The target was an adhesin from Bacillales, possibly a single domain of the full protein. Its binding site lay mostly along beta strands, bordered by loops and part of a helix.

Target sequence: MNVTSDAVEFLKSVVEEKGAEGIRFFKAGEGCCGPSFGLGLDPSQESDQIHQLDGLQLAVDAELKDSVDAITLDVEETPEGPQIVMLGGNAC

The starting binder, a 119-residue nanobody: EVQLVESGGGLVQPGGSLTLSCAASGFISDIINMAWYRQAPGKKRELVAGINELIRPEYMDSVKGRFTISRDNAKNSVYLQMNSLRAEDTAVYYCAAITYEGGEYTTYWGQGTLVTVSS

In silico complex, binder last:
């Protein structure tokens, strides 16, 4: 799994603003091409795969480890503010 | 616990539009993700669109450019704007919400609202 520098900076700002430990990937459901993912500010769990990215902690649910390997997290600007985009994983 | 109430379903002609609404109540501060699913007769329930605070909205391929999910935090509601409707969009549409409580993720479902696209 890859995270662009812009996405790391955005996510760090969210974590700092909310006073969270970091960002956590969770399974939001089943999509047409595999699991659908969510990002949250929930604390890491014991079995999570932990990534440390320039001061950002990113936890991945152990059940999603293989599912996120091909994903790149980037950020896009919208009129309502920055939003995370997931590239590569759920292209169906 | 969270309660979800869908509305806005009905009968519409091909090419028409509908707006589905889902109002959330109860312990809504724990909601971290909301979505619309649909289930046509004899088919499995499928994700139509999902919305999360951090991620760009997700859509199934067949509805991209026709459907738009949106959120109104002041009303604790999520909407699905459905344009250019086709017969294949006929289904029961379900609102879903995911909560995070004490280290546990829980999915709540609404009762469903029927959308029929027919001449």
């Amino acid at each position: 799994m890859n995270v662009t520098s812009d996405a790391v900076e955005f996510l760090k700002s969210v974590v700092e603003e909310k006073g969270a430990e970091g960002i956590r990937f969770f399974k939001a459901g089943e999509g047409c091409c595999g699991p659908s993912f969510g990002l949250g500010l929930d604390p890491s769990q014991e079995s999570d795969q932990i990534h440390q990215l320039d001061g950002l902690q990113l936890a991945v649910d152990a059940e999603l480890k293989d599912s996120v390997d091909a994903i790149t997290l980037d950020v896009e600007e919208t009129p309502e503010g920055p939003q995370i985009v997931m590239l590569g994983g759920n292209a169906c | 616990e969270v309660q979800l109430v869908e509305s806005g379903g009905g009968l519409v002609q091909p090419g028409g539009s509908l707006t589905l609404s889902c109002a959330a109540s109860g312990f809504i501060s724990d909601i971290i993700n909301m979505a619309w699913y649909r289930q046509a007769p004899g088919k499995k329930r499928e994700l139509v669109a999902g919305i999360n605070e951090l991620i760009r909205p997700e859509y199934m391929d067949s509805v991209k450019g026709r459907f738009t999910i949106s959120r109104d935090n002041a009303k604790n509601s999520v909407y699905l704007q459905m344009n250019s409707l086709r017969a294949e969009d006929t289904a029961v549409y379900y609102c879903a919400a995911i909560t995070y409580e004490g280290g546990e993720y829980t999915t709540y479902w609404g009762q469903g609202t029927l959308v029929t696209v027919s001449s």

Residues are numbered sequentially along each chain, not by an antibody scheme. Every structure and effect on binding here was computed, not measured, and reflects how a prediction model judged the interface.

At the start, the binder's CDR2 loop lay against the target strands carrying Leu39 and Ile84. CDR1 and CDR3 met at target Phe26, and CDR3 also reached a polar patch formed by target Arg24, Asp42 and Gln45. Each candidate was made from the incumbent, the best design up to that point.

## Candidate 1: N52T

Binder Asn52, in CDR2, hydrogen-bonded to the backbone of target Leu39. With threonine in its place, the nanobody was predicted to bind far more weakly, and no reliable complex emerged. Threonine is also polar, but it is shorter and branches near the backbone, so it may have been unable to reach the same partner.

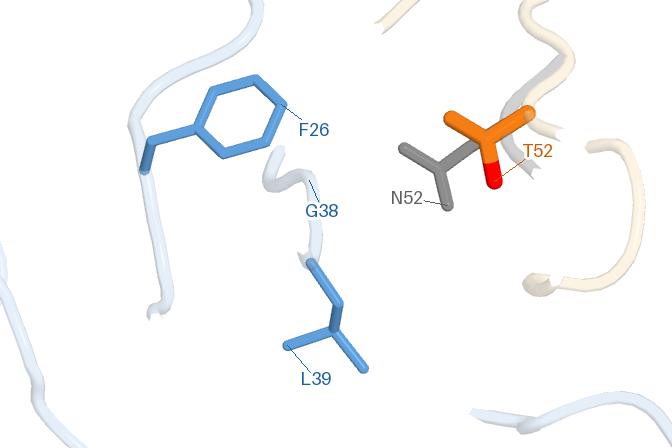
N52T laid onto the incumbent's pose near target Phe26, Gly38 and Leu39, with the old side chain gray, the new one orange and target residues blue. Only one of the repeated predictions is pictured each time, with dashes for its possible hydrogen bonds; some don't hold up in repeat predictions, and the text doesn't count them.

## Candidate 2: N52W/L54F/R56N

These CDR2 swaps replaced Asn52 along with Leu54, which touched target Val14 and Leu39, and Arg56, which formed a salt bridge with target Glu76 and lay against Val85. Both also made backbone hydrogen bonds with target Ile84. By the model, this candidate was far less likely to bind. Its placement was uncertain, and although crowding or the missing charge could be responsible, no single swap could be blamed.

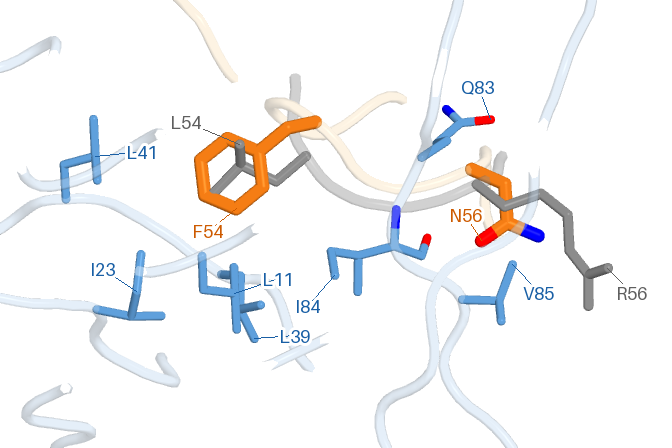
L54F and R56N near target Leu39, Ile84 and Val85.

## Candidate 3: P57Q

Pro57 in CDR2 only grazed target Gln83. Changing it to glutamine made predicted binding far weaker and left the model unsure where the binder sat. So faint a contact does not explain the result. Proline restricts backbone rotation, and it may have held the loop in the shape its neighbours needed.

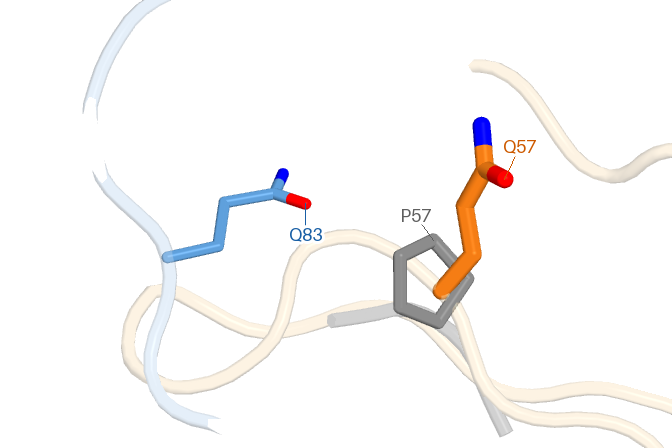
P57Q laid onto the incumbent's pose beside target Gln83.

## Candidate 4: I98V

Ile98 in CDR3 rested against target Phe26 and Ala28, and valine shortened it by one carbon. The candidate was predicted to bind more tightly and became the incumbent. Val98 only brushed those residues, but binder Asn33 now met target Ala28, and framework Leu47 met target Gly31. A smaller side chain may have let the surrounding surfaces settle closer together.

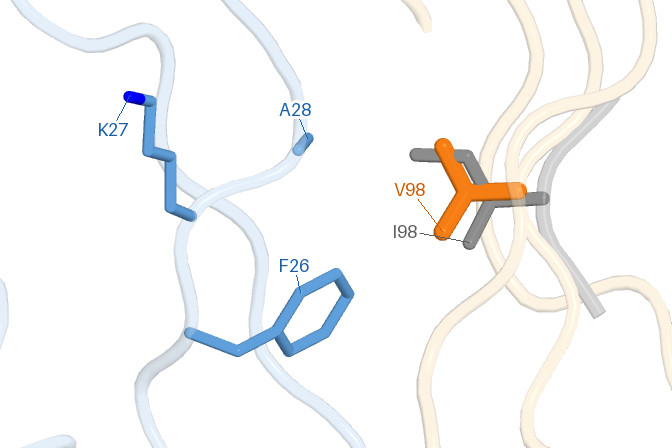
I98V beside target Phe26, Lys27 and Ala28.

## Candidate 5: I32N/N33D/T107S

In CDR1, Ile32 touched target Phe26 and Asn33 touched target Ala28, while Thr107 in CDR3 had no stable partner. Together the swaps left the nanobody less likely to bind, by the model. Asn32 kept the Phe26 contact and added a hydrogen bond to target Asp42, but Asp33 made only glancing contacts, and binder Tyr105 stopped packing against target Arg24. An unpaired charge at position 33 may have outweighed the new bond, though that swap was never tested alone.

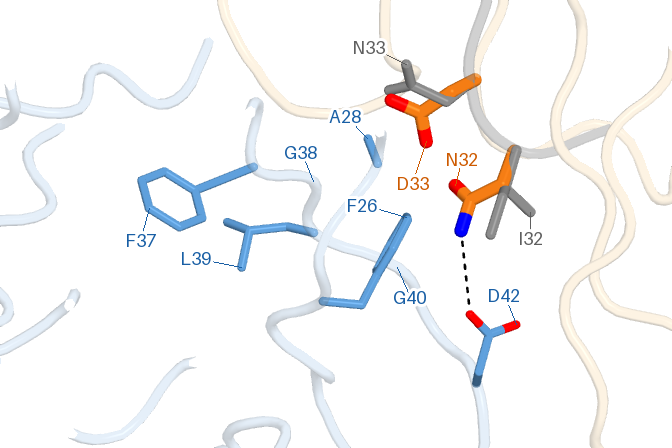
I32N and N33D near target Phe26, Ala28 and Asp42.

## Candidate 6: N52D

Aspartate replaced binder Asn52, the partner of the target's Leu39 backbone. The nanobody was predicted to bind far more weakly and could not be placed with confidence. Aspartate has nearly the shape of asparagine, but it is charged and its side chain normally cannot donate a hydrogen bond, which suggests that the neutral amide itself mattered.

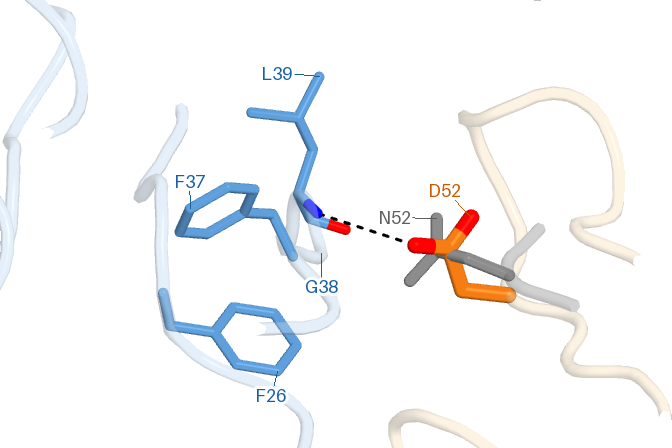
N52D near target Phe37, Gly38 and Leu39.

## Candidate 7: I32K

Binder Ile32, lying against target Phe26, was swapped for lysine. Predicted binding tightened, and this became the incumbent, now carrying I32K/I98V. Lys32 still touched Phe26 and formed a salt bridge with target Asp42, although binder Tyr105 lost its packing against target Arg24. Lysine probably suited this boundary because its hydrocarbon stem could cover the ring while its charged tip reached the acid.

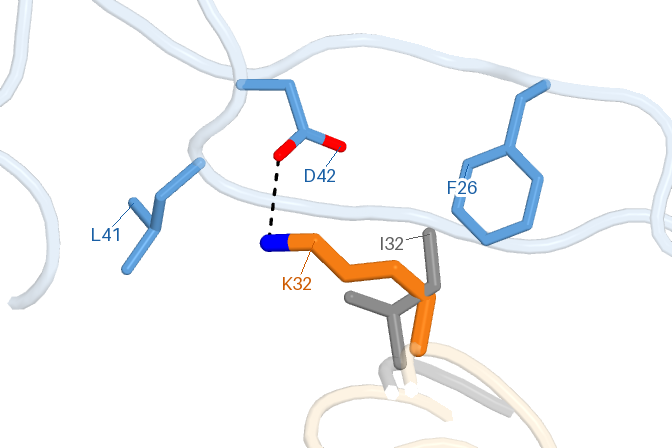
I32K beside target Phe26, Leu41 and Asp42.

## Candidate 8: Y105F

Tyr105 in CDR3 leaned on target Phe26 and hydrogen-bonded to target Arg24 and Asp42. Phenylalanine removed its hydroxyl. The model judged this candidate far less likely to bind. The ring still met Phe26, but the hydrogen bonds were gone, and binder Tyr100 slipped off target Pro43. A new bond from framework Tyr37 to the backbone of target Glu30 did not compensate. The hydroxyl appeared to be an important link to the polar patch.

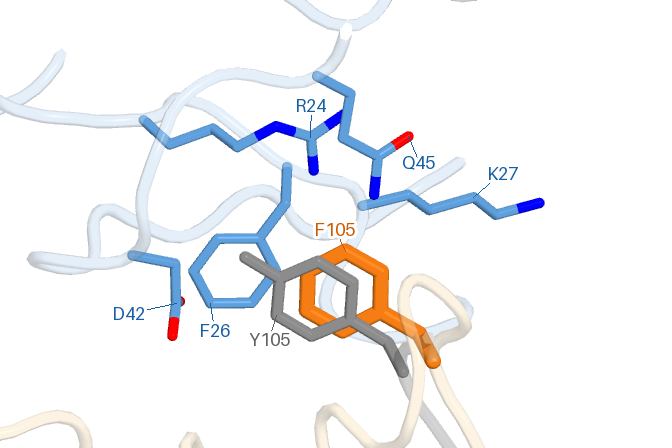
Y105F near target Arg24, Phe26 and Asp42.

## Candidate 9: Y105E

Glutamate next replaced the same tyrosine, amid target Arg24, Phe26 and Asp42. Binding was predicted to be far weaker. Glu105 touched Phe26 and formed a salt bridge with Arg24, but it also sat near the target's Asp61, and binder Tyr100 again lost target Pro43. Repulsion between the acids, together with the loss of the ring, may have cost more than the bridge gained.

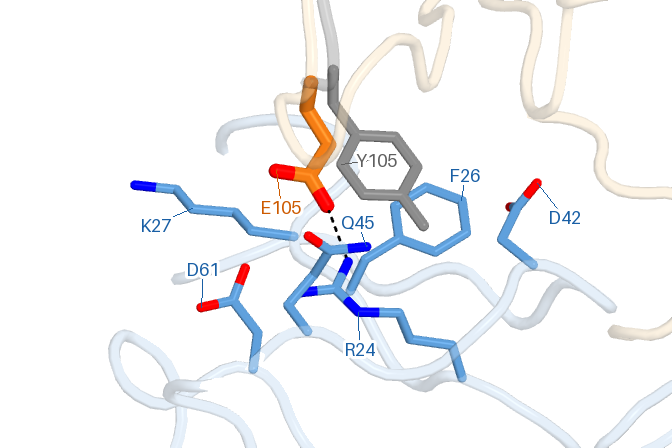
Y105E near target Arg24, Phe26 and Asp61.

## Candidate 10: Y105N

This swap put a small, neutral amide where binder Tyr105 had joined target Phe26 to the polar patch. The candidate was predicted to bind more weakly, though the drop was smaller than with phenylalanine or glutamate. Asn105 hydrogen-bonded to the backbone of target Lys27. Binder Tyr100 traded target Pro43 for Arg24 and Gln45, and binder Gly103 lost its bond to Gln45. This rearrangement may have partly replaced the tyrosine's work.

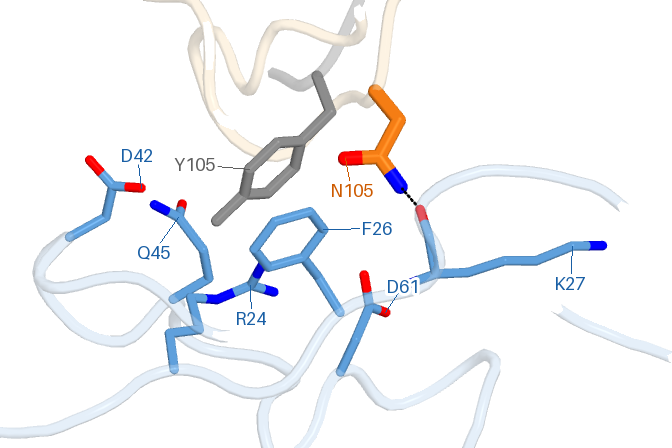
Y105N near target Arg24, Lys27 and Gln45.

## Candidate 11: I55Y

Ile55 in CDR2 nestled against target Gly38, Leu39, Ile84 and Met86. With tyrosine there, the nanobody was about as likely to bind, by the model, and the incumbent stayed. Tyr55 kept those contacts and added packing and a hydrogen bond to the backbone at target Phe37, while its loop neighbours also gained packing. However, hydrogen bonds from binder Leu54 to target Ile84 and binder Glu58 to target Ser36 disappeared, as did binder Tyr100's contact with Pro43. Gains and losses seemingly cancelled.

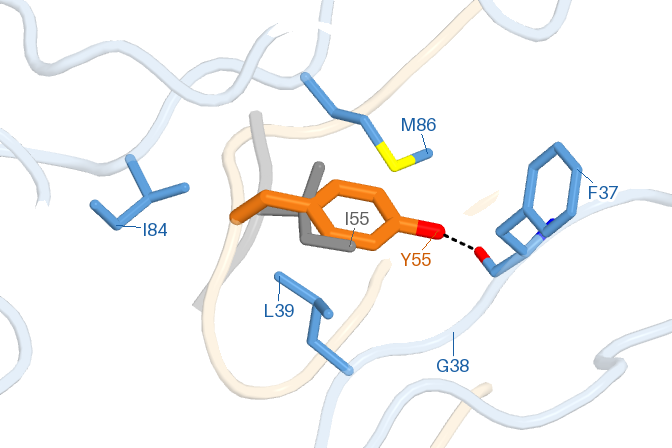
I55Y among target Phe37, Leu39, Ile84 and Met86.

## Candidate 12: R56W

Tryptophan replaced binder Arg56, which paired with target Glu76, touched Val85 and bonded through its backbone to Ile84. Weaker binding was predicted. Trp56 kept the backbone bond and lay against target Thr78, Gln83 and Val85, but the salt bridge was lost, along with binder Tyr100's contact with target Pro43. Broader packing apparently could not replace the charge pair.

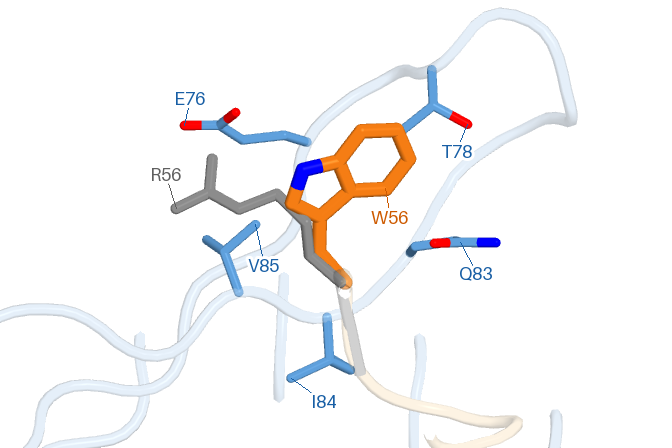
R56W near target Glu76, Thr78, Gln83 and Val85.

## Candidate 13: D30H/I55M/Y105I

These swaps spanned all three binder loops. Asp30 had no stable contact, Ile55 sat by target Leu39 and Met86, and Tyr105 engaged target Arg24, Phe26 and Asp42. The candidate was far less likely to bind, by the model, which found no dependable arrangement for it. Losing Tyr105 was a plausible cause given the earlier swaps there, but the other changes may have contributed.

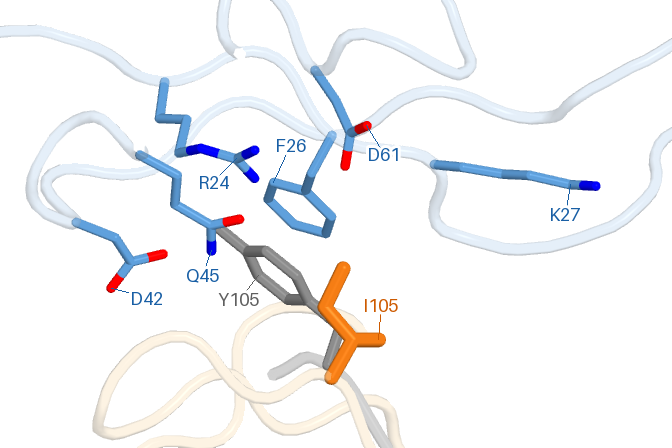
Y105I laid onto the incumbent's pose near target Arg24, Phe26 and Asp42.

## Candidate 14: N52V

Valine put a nonpolar side chain where binder Asn52 had bonded to the target's Leu39 backbone. The nanobody was predicted to bind far more weakly. Val52 touched target Gly38 without making that bond, and binder Tyr100 lost target Pro43. Taken with threonine and aspartate, this suggested that the position needed both the reach and the hydrogen bonding of asparagine.

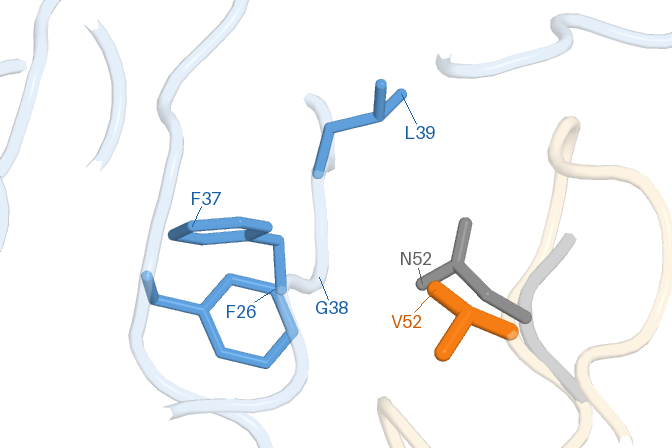
N52V near target Phe26, Gly38 and Leu39.

## Candidate 15: R56A

Alanine cut binder Arg56 back to a methyl group, removing the atoms that reached target Glu76 and Val85. By the model, the candidate was less likely to bind. Only the backbone bond to target Ile84 remained at this position. Since a large and a small neutral residue both fell short, arginine's charge was probably the useful feature.

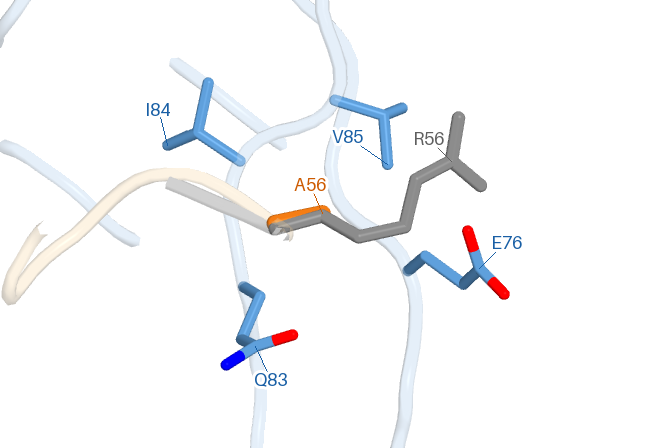
R56A near target Glu76, Ile84 and Val85.

## Candidate 16: T99A/E104R/T106V

Thr99, Glu104 and Thr106 all lay in CDR3, none in lasting contact with the target. With all three swapped, the nanobody was predicted to bind more tightly and became the incumbent. The new residues made no lasting contacts either. Elsewhere, binder Asn33 and Tyr37 gained hydrogen bonds to the backbones of target Phe37 and Glu30, respectively, and binder Tyr105 packed against target Asp42. The effect was presumably indirect, perhaps through loop shape or a more positive charge facing an acidic target, and no one swap could be credited.

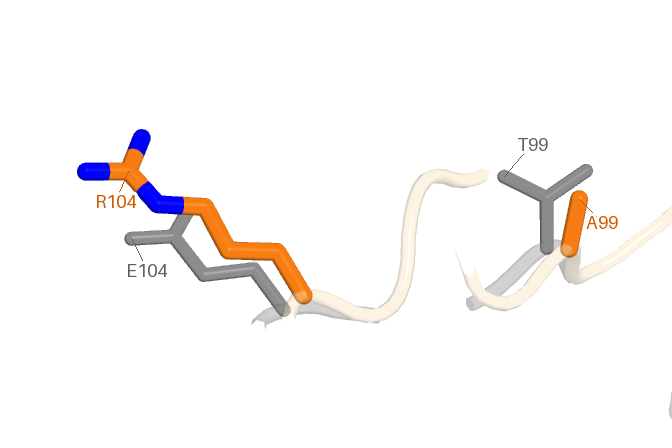
T99A and E104R, with no target residue close enough to be drawn.

## What the predictions favored

Candidate 16 was the best design overall. It carried I32K/I98V/T99A/E104R/T106V, had a confidently modelled interface, and was predicted to bind far more tightly than the starting nanobody.

Final sequence: EVQLVESGGGLVQPGGSLTLSCAASGFISDIKNMAWYRQAPGKKRELVAGINELIRPEYMDSVKGRFTISRDNAKNSVYLQMNSLRAEDTAVYYCAAVAYEGGRYVTYWGQGTLVTVSS

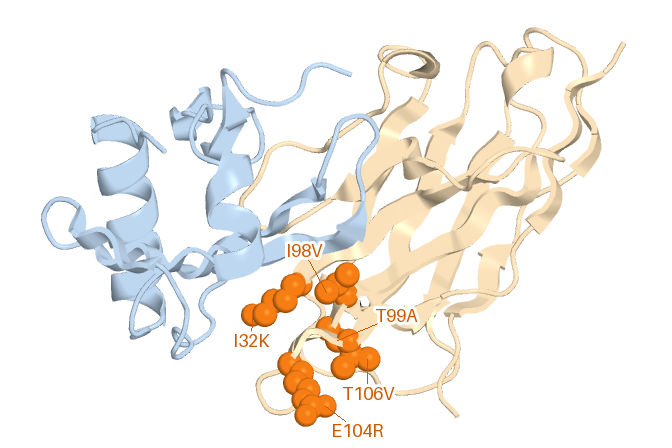
The final complex, with the target pale blue, the binder pale orange and side chains that differ from the start as orange spheres.

In CDR2, the predictions favored Asn52 bonded to the target's Leu39 backbone, a positive Arg56 opposite target Glu76, and Pro57, probably for loop shape. Binder Leu54 and Ile55 supplied nonpolar packing, and position 55 tolerated tyrosine without benefit.

Around target Phe26, they favored binder side chains that combined packing with a polar tip: Lys32 and Tyr105 both touched the ring and reached target Asp42. Valine was preferred to isoleucine at binder position 98, and Ala99, Arg104 and Val106 helped as a group.

The changes to avoid, by the model, were replacing the binder's Asn52, Pro57 or Tyr105, even conservatively at 52 and 105, removing the charge at position 56, and placing an acid at 105 near the target's Asp61. New contacts at these positions did not make up for the specific polar bonds they displaced.